The target is a DUF6953 family protein from Rhizobium fredii, possibly just one domain of it.

Target sequence: MTAKANDVAAWMMDALAADGTLYQDVAASSVADRFGQDFLIINANGNFGLSKAVLAAFNKLSGDNVVWSKSERCWRFRQDYDLPGRQQP

Starting nanobody, numbered sequentially along the chain: EVQLVESGGGVVQPGGSLRLSCAASGSTSGIVYMAWYRQAPGKQRELVALIFSNGNTYSADSVKGRFTISRVNAKDTVYLQMNSLRPEDTALYYCYMLQPRGGSYLQYWGQGTLVTVSS

In silico complex, binder last:
């Protein structure tokens, strides 16, 4: 199970690197299609999100180089002007 | 404005080793994600290994324990050490790097270096 969460996280990194941006809804649908629904959760909005195990693996792998944009609901690579921390407006 | 030059490919017997290099030149400041991909004939390109500028790495399950990605911080050079090579590792290996810049990002691909593992 831990190895499979790492594989999903690596796929997410690959998808992010290909487009520069990875939207949560795209990530959730793609992970479900490629890896199955065990790696998803239903978030507070009723939409699919990634499981805690996948997010933990993704965050550990990317470290400070990837940020979460709350307004865009996406991951993207950190820019020089970003605020400290992973979460960005 | 960044160029990637791969080297180190060749023909090797099963069980052998090769070390691939990818040297980045030009305006390389700010490259944060570096990876090796491979594509065998008739197959989709797949991620082999990646390394972030913070030193974190990942290797695909198919090569875990056999291939190691590393880099030299001062030179923006990325290596793939390939040990215990198998015929199924035969592929064209591509270097990839990503550079965030000005609210966007830039992607760089090498031309590929061929690895042939023949029995």
């Amino acid at each position: 199970m831990t190895a499979k969460a790492n594989d999903v996280a690596a796929w997410m990194m690959d998808a992010l690197a290909a487009d520069g941006t990875l939207y949560q809804d795209v990530a959730a649908s793609s992970v479900a299609d490629r890896f199955g629904q065990d790696f998803l959760i239903i978030n507070a909005n009723g939409n699919f999100g990634l499981s805690k195990a996948v997010l933990a693996a993704f965050n550990k792998l990317s470290g400070d180089n990837v940020v979460w944009s709350k307004s865009e609901r996406c991951w993207r690579f950190r820019q020089d002007y970003d605020l400290p921390g992973r979460q960005q407006p | 404005e960044v160029q990637l030059v791969e080297s180190g490919g060749g023909v090797v017997q099963p069980g052998g080793s090769l070390r691939l290099s990818c040297a980045a030149s030009g305006s390389t400041s700010g490259i944060v994600y570096m990876a090796w991909y491979r594509q065998a004939p008739g197959k989709q390109r797949e991620l082999v290994a990646l390394i972030f500028s913070n030193g974190n790495t990942y290797s695909a399950d198919s090569v875990k324990g056999r291939f190691t990605i590393s880099r030299v911080n001062a030179k923006d050079t990325v290596y793939l050490q390939m040990n215990s090579l198998r015929p199924e590792d035969t592929a064209l290996y591509y270097c990839y790097m990503l550079q965030p810049r000005g609210g966007s990002y830039l992607q760089y691909w090498g031309q590929g270096t061929l690895v042939t593992v023949s029995s």

Nothing here is measured in a lab: both the structures and the effect of each swap are computer predictions.

## Round 1: Positions 50 and 104

What do Leu50→Met and Ser104→Arg do together? The nanobody's Leu50, in CDR2, rests against the target's Leu61, while Ser104, in CDR3, hydrogen-bonds through its backbone to the target's Gln79.

Result: The pair is predicted to strengthen binding, and this design becomes the parent sequence. Met50 lies against the target's helical Ala10 and Met13, and Arg104 keeps the backbone bond. Flexible methionine may suit that nonpolar patch, though neither swap is tested alone.

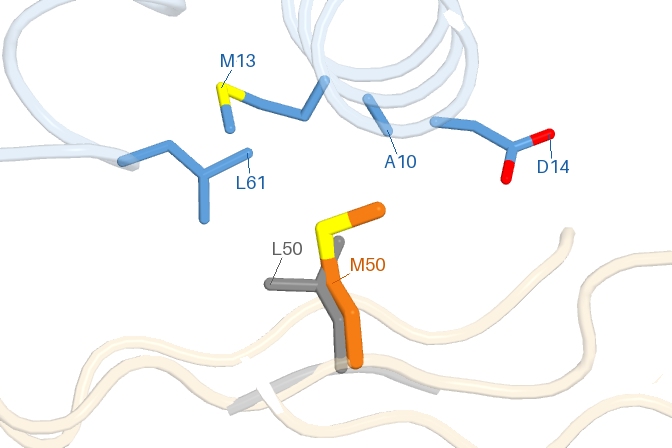
Leu50→Met near the target's Ala10, Met13, Asp14 and Leu61, with the old side chain gray, the new one orange and target residues blue. Throughout, dashed lines are the polar contacts of just the one model drawn; the text follows the consensus of the predictions, so the two can differ.

## Round 2: Position 33

How does Tyr33→Arg fare? This CDR1 tyrosine sits against the target's Ala17 and Phe77.

Result: Predicted affinity is far lower, so Tyr33 stays. The variant cannot be placed reliably on the target, leaving its contacts unknown. A charged, flexible side chain is probably a poor substitute for a ring on this nonpolar surface.

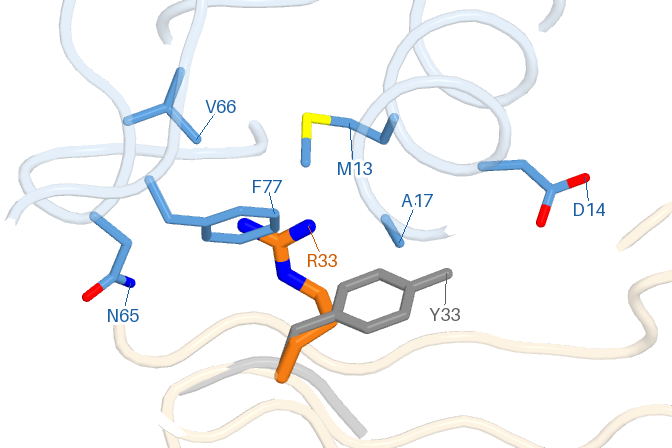
Tyr33→Arg, with the variant overlaid on the earlier pose, near the target's Met13, Ala17 and Phe77.

## Round 3: Position 52

What comes of Phe52→Leu in CDR2? The phenylalanine touches the target's Met13, Leu61 and Ser62.

Result: The swap is expected to help and joins the parent sequence. Leu52 keeps the two hydrophobic partners and lets go of Ser62, while the nanobody's Tyr105 gains a hydrogen bond to the backbone of the target's Phe77. The smaller side chain may let the surfaces settle together more comfortably.

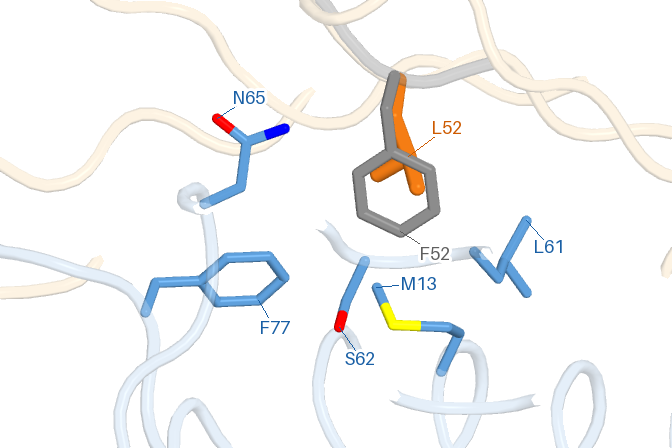
Phe52→Leu beside the target's Met13, Leu61 and Ser62.

## Round 4: Position 107

What is the effect of Gln107→Phe? This CDR3 glutamine hydrogen-bonds to the backbone of the target's Ala17 and Ala18.

Result: Phenylalanine is predicted to improve binding and is carried forward. It gives up those bonds and leans on the target's Asp19, at the end of a helix. Covering surface here may be worth more than hydrogen bonds that water could also supply, although the contacts alone do not explain the gain.

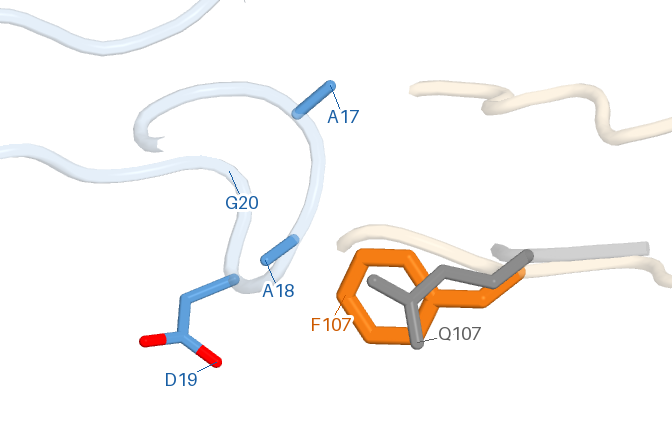
Gln107→Phe near the target's Ala17, Ala18 and Asp19.

## Round 5: Positions 33 and 96

What happens with Tyr33→His and Tyr96→His? Tyr33 now contacts the target's Met13, Ala17 and Phe77. Tyr96, in CDR3, lies against the target's Ala17 and hydrogen-bonds to its backbone.

Result: The combination is predicted to weaken binding sharply and is dropped. His33 retains only Phe77, and His96 shifts to the target's Ala18. The nanobody's framework Tyr37 also loses its hydrogen bond to the target's Asp14. Two smaller, more polar rings probably cover the area around Ala17 poorly.

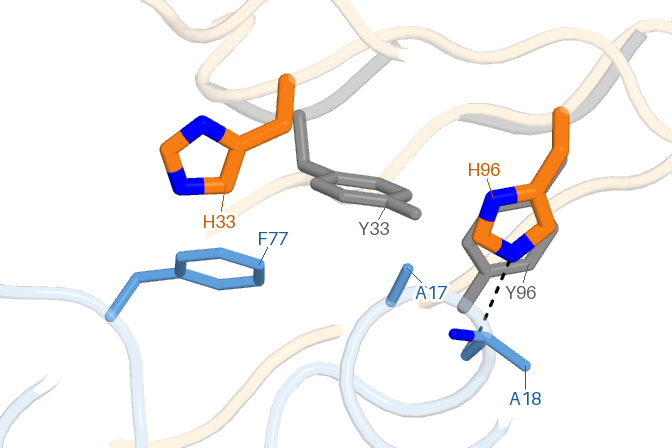
Tyr33→His and Tyr96→His, with the old binder overlaid on the new pose, near the target's Ala17, Ala18 and Phe77.

## Round 6: Position 52

With Phe107 in place, what does the reversal Leu52→Phe do? The leucine nestles against the target's Met13 and Leu61.

Result: Reverting is expected to hurt, and the parent sequence keeps leucine. Phe52 holds both contacts and regains the target's Ser62. As in round 3, the extra contact brings no predicted benefit, suggesting that shape matters more than bulk here.

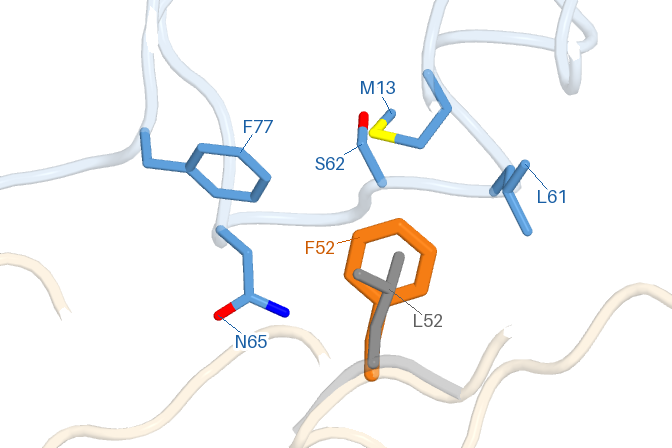
Leu52→Phe among the target's Met13, Leu61 and Ser62.

## Round 7: Position 33

What does Tyr33→His do by itself? The tyrosine spans the target's Met13, Ala17 and Phe77.

Result: The swap is predicted to be deleterious, though less so than the pair in round 5, and is set aside. His33 touches the target's Phe77 and Asn65 but leaves Met13 and Ala17. The nanobody's Tyr37 again loses its bond to the target's Asp14. Together with the arginine variant, this suggests that the site needs a large, mostly nonpolar ring.

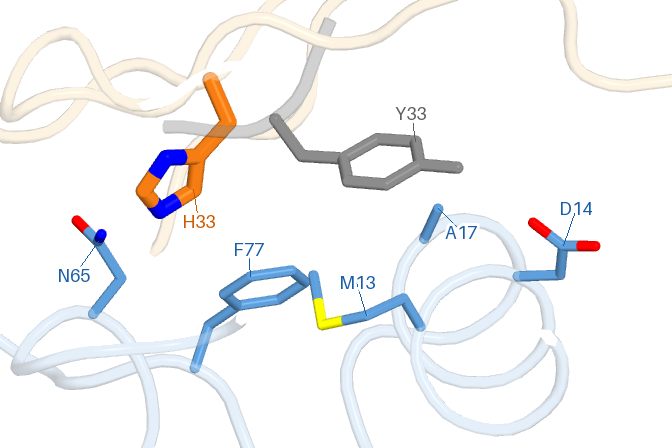
Tyr33→His near the target's Met13, Ala17, Asn65 and Phe77.

## Round 8: Positions 105 and 107

How does CDR3 respond to Tyr105→Ile with Phe107→Gln? Tyr105 touches the target's Gly20 and Phe77 and hydrogen-bonds to the latter's backbone. Phe107 rests on the target's Asp19.

Result: The pair is predicted to be neutral, and the parent sequence stands. Ile105 touches the same residues without the hydrogen bond, while Gln107 restores its bonds to the backbone of the target's Ala17 and Ala18. Given round 4, isoleucine may offset the loss of Phe107, or phenylalanine's advantage may depend on its neighbors.

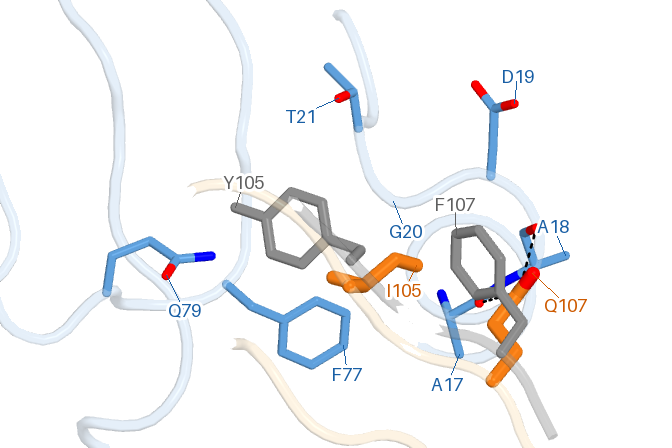
Tyr105→Ile and Phe107→Gln along the target's Ala17, Ala18, Asp19, Gly20 and Phe77.

## Round 9: Position 96

What about Tyr96→His alone? The tyrosine both packs against the target's Ala17 and bonds to its backbone.

Result: Histidine is predicted to impair binding and is not kept. The hydrogen bond survives but the packing goes, and the nanobody's Leu52 loses touch with the target's Leu61. A shorter side chain may have to shift the binder to make the same bond. Each half of round 5 thus carries its own predicted cost.

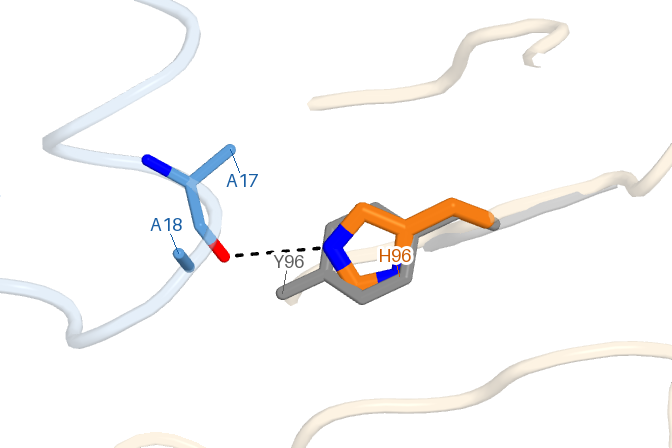
Tyr96→His beside the target's Ala17 and Ala18.

## Round 10: Positions 52 and 96

How do Leu52→Phe and Tyr96→His combine? Leu52 meets the target's Met13 and Leu61, and Tyr96 meets its Ala17.

Result: Predicted affinity is much lower, so the parent sequence is unchanged. Phe52 adds contacts with the target's Ser62 and Asn65, while His96 only grazes Ala17 and makes no hydrogen bond to it. The two separate penalties appear to accumulate.

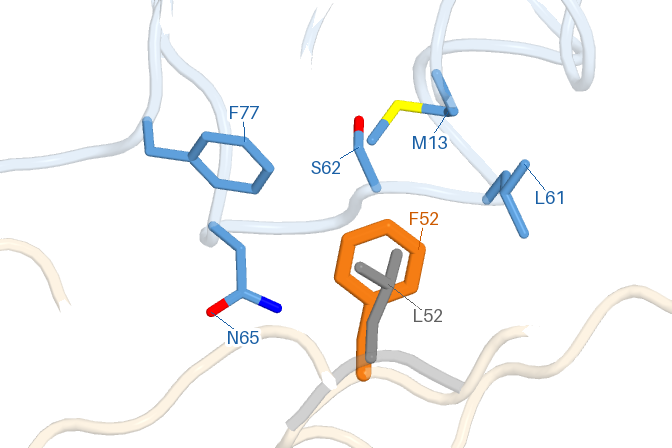
Leu52→Phe near the target's Met13, Leu61, Ser62 and Asn65.

## Round 11: Position 53

What follows from Ser53→Met? This CDR2 serine hydrogen-bonds to Asn65, in a target loop.

Result: Methionine is expected to hurt, and serine remains. Met53 hardly reaches Asn65, and the bond is gone. A long nonpolar side chain probably has little to offer where a small hydroxyl group had a polar partner.

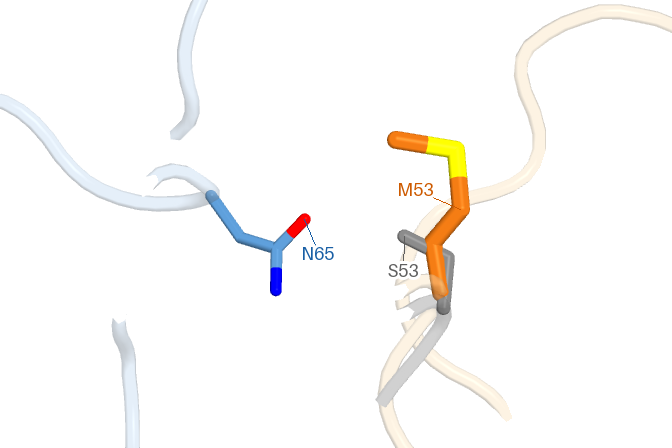
Ser53→Met next to the target's Asn65.

## Round 12: Position 50

What does Met50→Arg change? The methionine lies on the target's Ala10 and Met13, close to the acidic Asp14.

Result: The swap is predicted to weaken binding greatly and is discarded. Arg50 forms a salt bridge with Asp14 but abandons the nonpolar patch, and the nanobody's Tyr37 loses its own bond to that aspartate. The new charge pair probably cannot repay the lost packing and the cost of pulling arginine out of water.

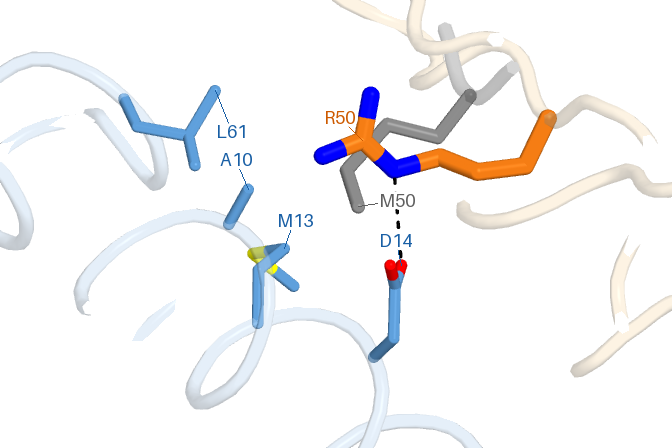
Met50→Arg near the target's Ala10, Met13 and Asp14.

## Round 13: Position 105

Where does Tyr105→Ser lead? The tyrosine covers the target's Gly20 and Phe77 and bonds to the backbone of Phe77.

Result: Predicted affinity is about the same, and Tyr105 stays in the parent sequence. Ser105 makes only glancing contact, but the nanobody's Pro100 now packs against the target's Phe77, and Phe107 against its Gly20. These neighbors may fill in, making the position more tolerant than its contacts suggest.

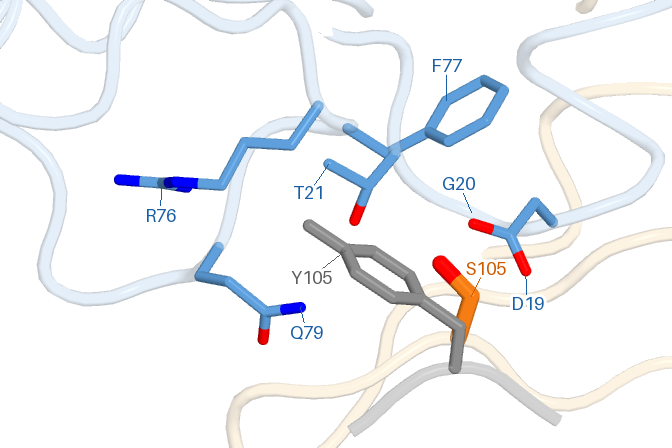
Tyr105→Ser near the target's Gly20 and Phe77.

## Round 14: Positions 96 and 104

What happens when Tyr96→His accompanies Arg104→Ser? Tyr96 packs and bonds at the target's Ala17, and Arg104 uses its backbone to bond to the target's Gln79.

Result: The pair is predicted to impair binding and goes no further. His96 again keeps only its hydrogen bond, and Ser104 preserves the link to Gln79. The outcome resembles Tyr96→His alone, so the side chain at 104 probably matters little. That points indirectly to Met50 as the source of the gain in round 1.

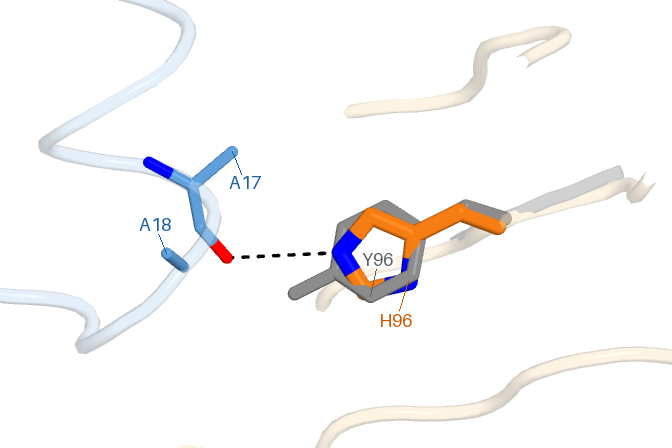
Tyr96→His close to the target's Ala17 and Ala18.

## Round 15: Positions 53 and 100

What do Ser53→Thr and Pro100→Ile bring? Ser53 bonds to the target's Asn65, while Pro100, in CDR3, only brushes its Phe77, Arg78 and Gln79.

Result: Together they are predicted to be strongly deleterious, and neither is adopted. Thr53 keeps its bond and Ile100 packs against Phe77, but the nanobody's Gly103 and Arg104 lose their backbone bonds to Gln79. Rigid proline may hold the loop in shape, although the two swaps cannot be separated here.

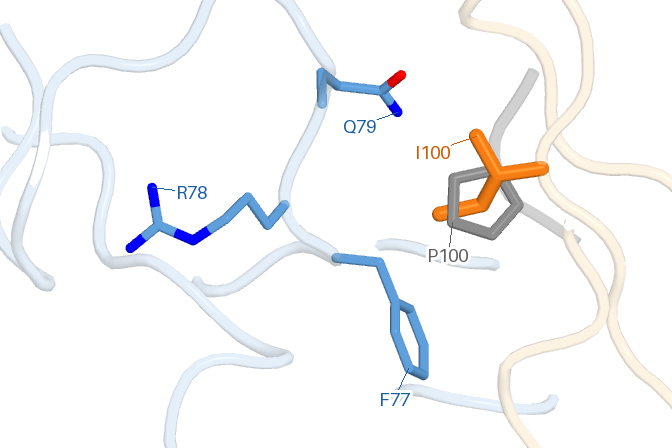
Pro100→Ile beside the target's Phe77, Arg78 and Gln79.

## Round 16: Positions 56 and 96

What is the outcome of Asn56→Tyr with Tyr96→Arg? Asn56, in CDR2, hydrogen-bonds to the backbone of the target's Lys60 and Leu61, and Tyr96 sits on its Ala17.

Result: The swaps are expected to hurt badly and are left behind. Tyr56 trades its backbone bonds for packing on Leu61. Arg96 bonds to the backbone of the target's Ala17 and Ala18 without packing there, and the nanobody's Tyr58 loses its bond to the target's Asp7. Either swap could be responsible.

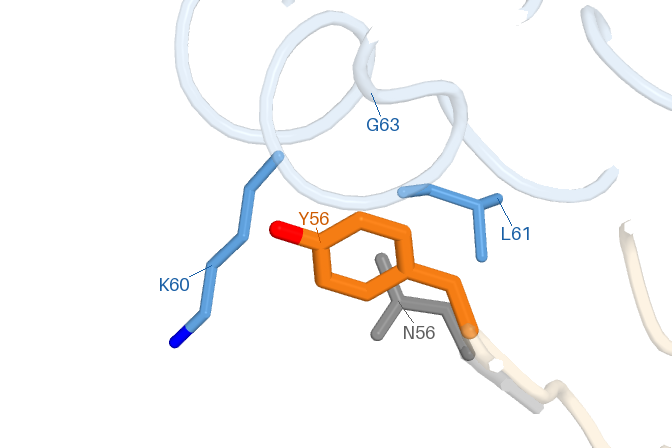
Asn56→Tyr near the target's Lys60, Leu61 and Gly63.

## What the target wants

The best design is the parent sequence from round 4, carrying Leu50→Met, Phe52→Leu, Ser104→Arg and Gln107→Phe. Its interface is confidently modelled, and its predicted affinity is far higher than the starting nanobody's.

Final sequence: EVQLVESGGGVVQPGGSLRLSCAASGSTSGIVYMAWYRQAPGKQRELVAMILSNGNTYSADSVKGRFTISRVNAKDTVYLQMNSLRPEDTALYYCYMLQPRGGRYLFYWGQGTLVTVSS

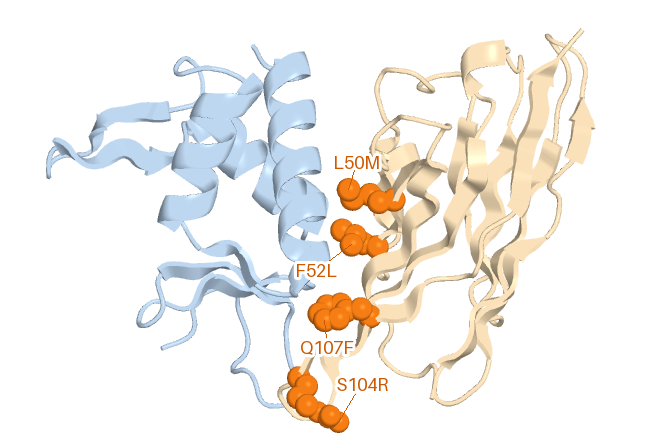
The whole final complex, with the target pale blue, the binder pale orange and side chains that differ from the start as orange spheres.

The predictions favor well-fitted, largely nonpolar side chains over the target's Ala10, Met13, Ala17, Leu61 and Phe77. On the nanobody, that means tyrosines at 33 and 96, methionine at 50, and leucine over phenylalanine at 52. Phenylalanine is favored at 107, at least alongside Tyr105, while 105 and probably 104 tolerate change.

Polar contacts surround this core. The nanobody's Ser53 bonds to the target's Asn65, and Asn56 to the backbone of its Lys60 and Leu61. Tyr37 and Tyr58, never swapped themselves, bond to the target's Asp14 and Asp7. The CDR3 backbone holds the target's Gln79, possibly helped by the nanobody's Pro100.

The predictions argue against arginine at 33 or 50, even when a salt bridge forms, and against histidine at 33 or 96 or methionine at 53. They favor preserving the fit of the nonpolar core over adding a contact that disturbs it.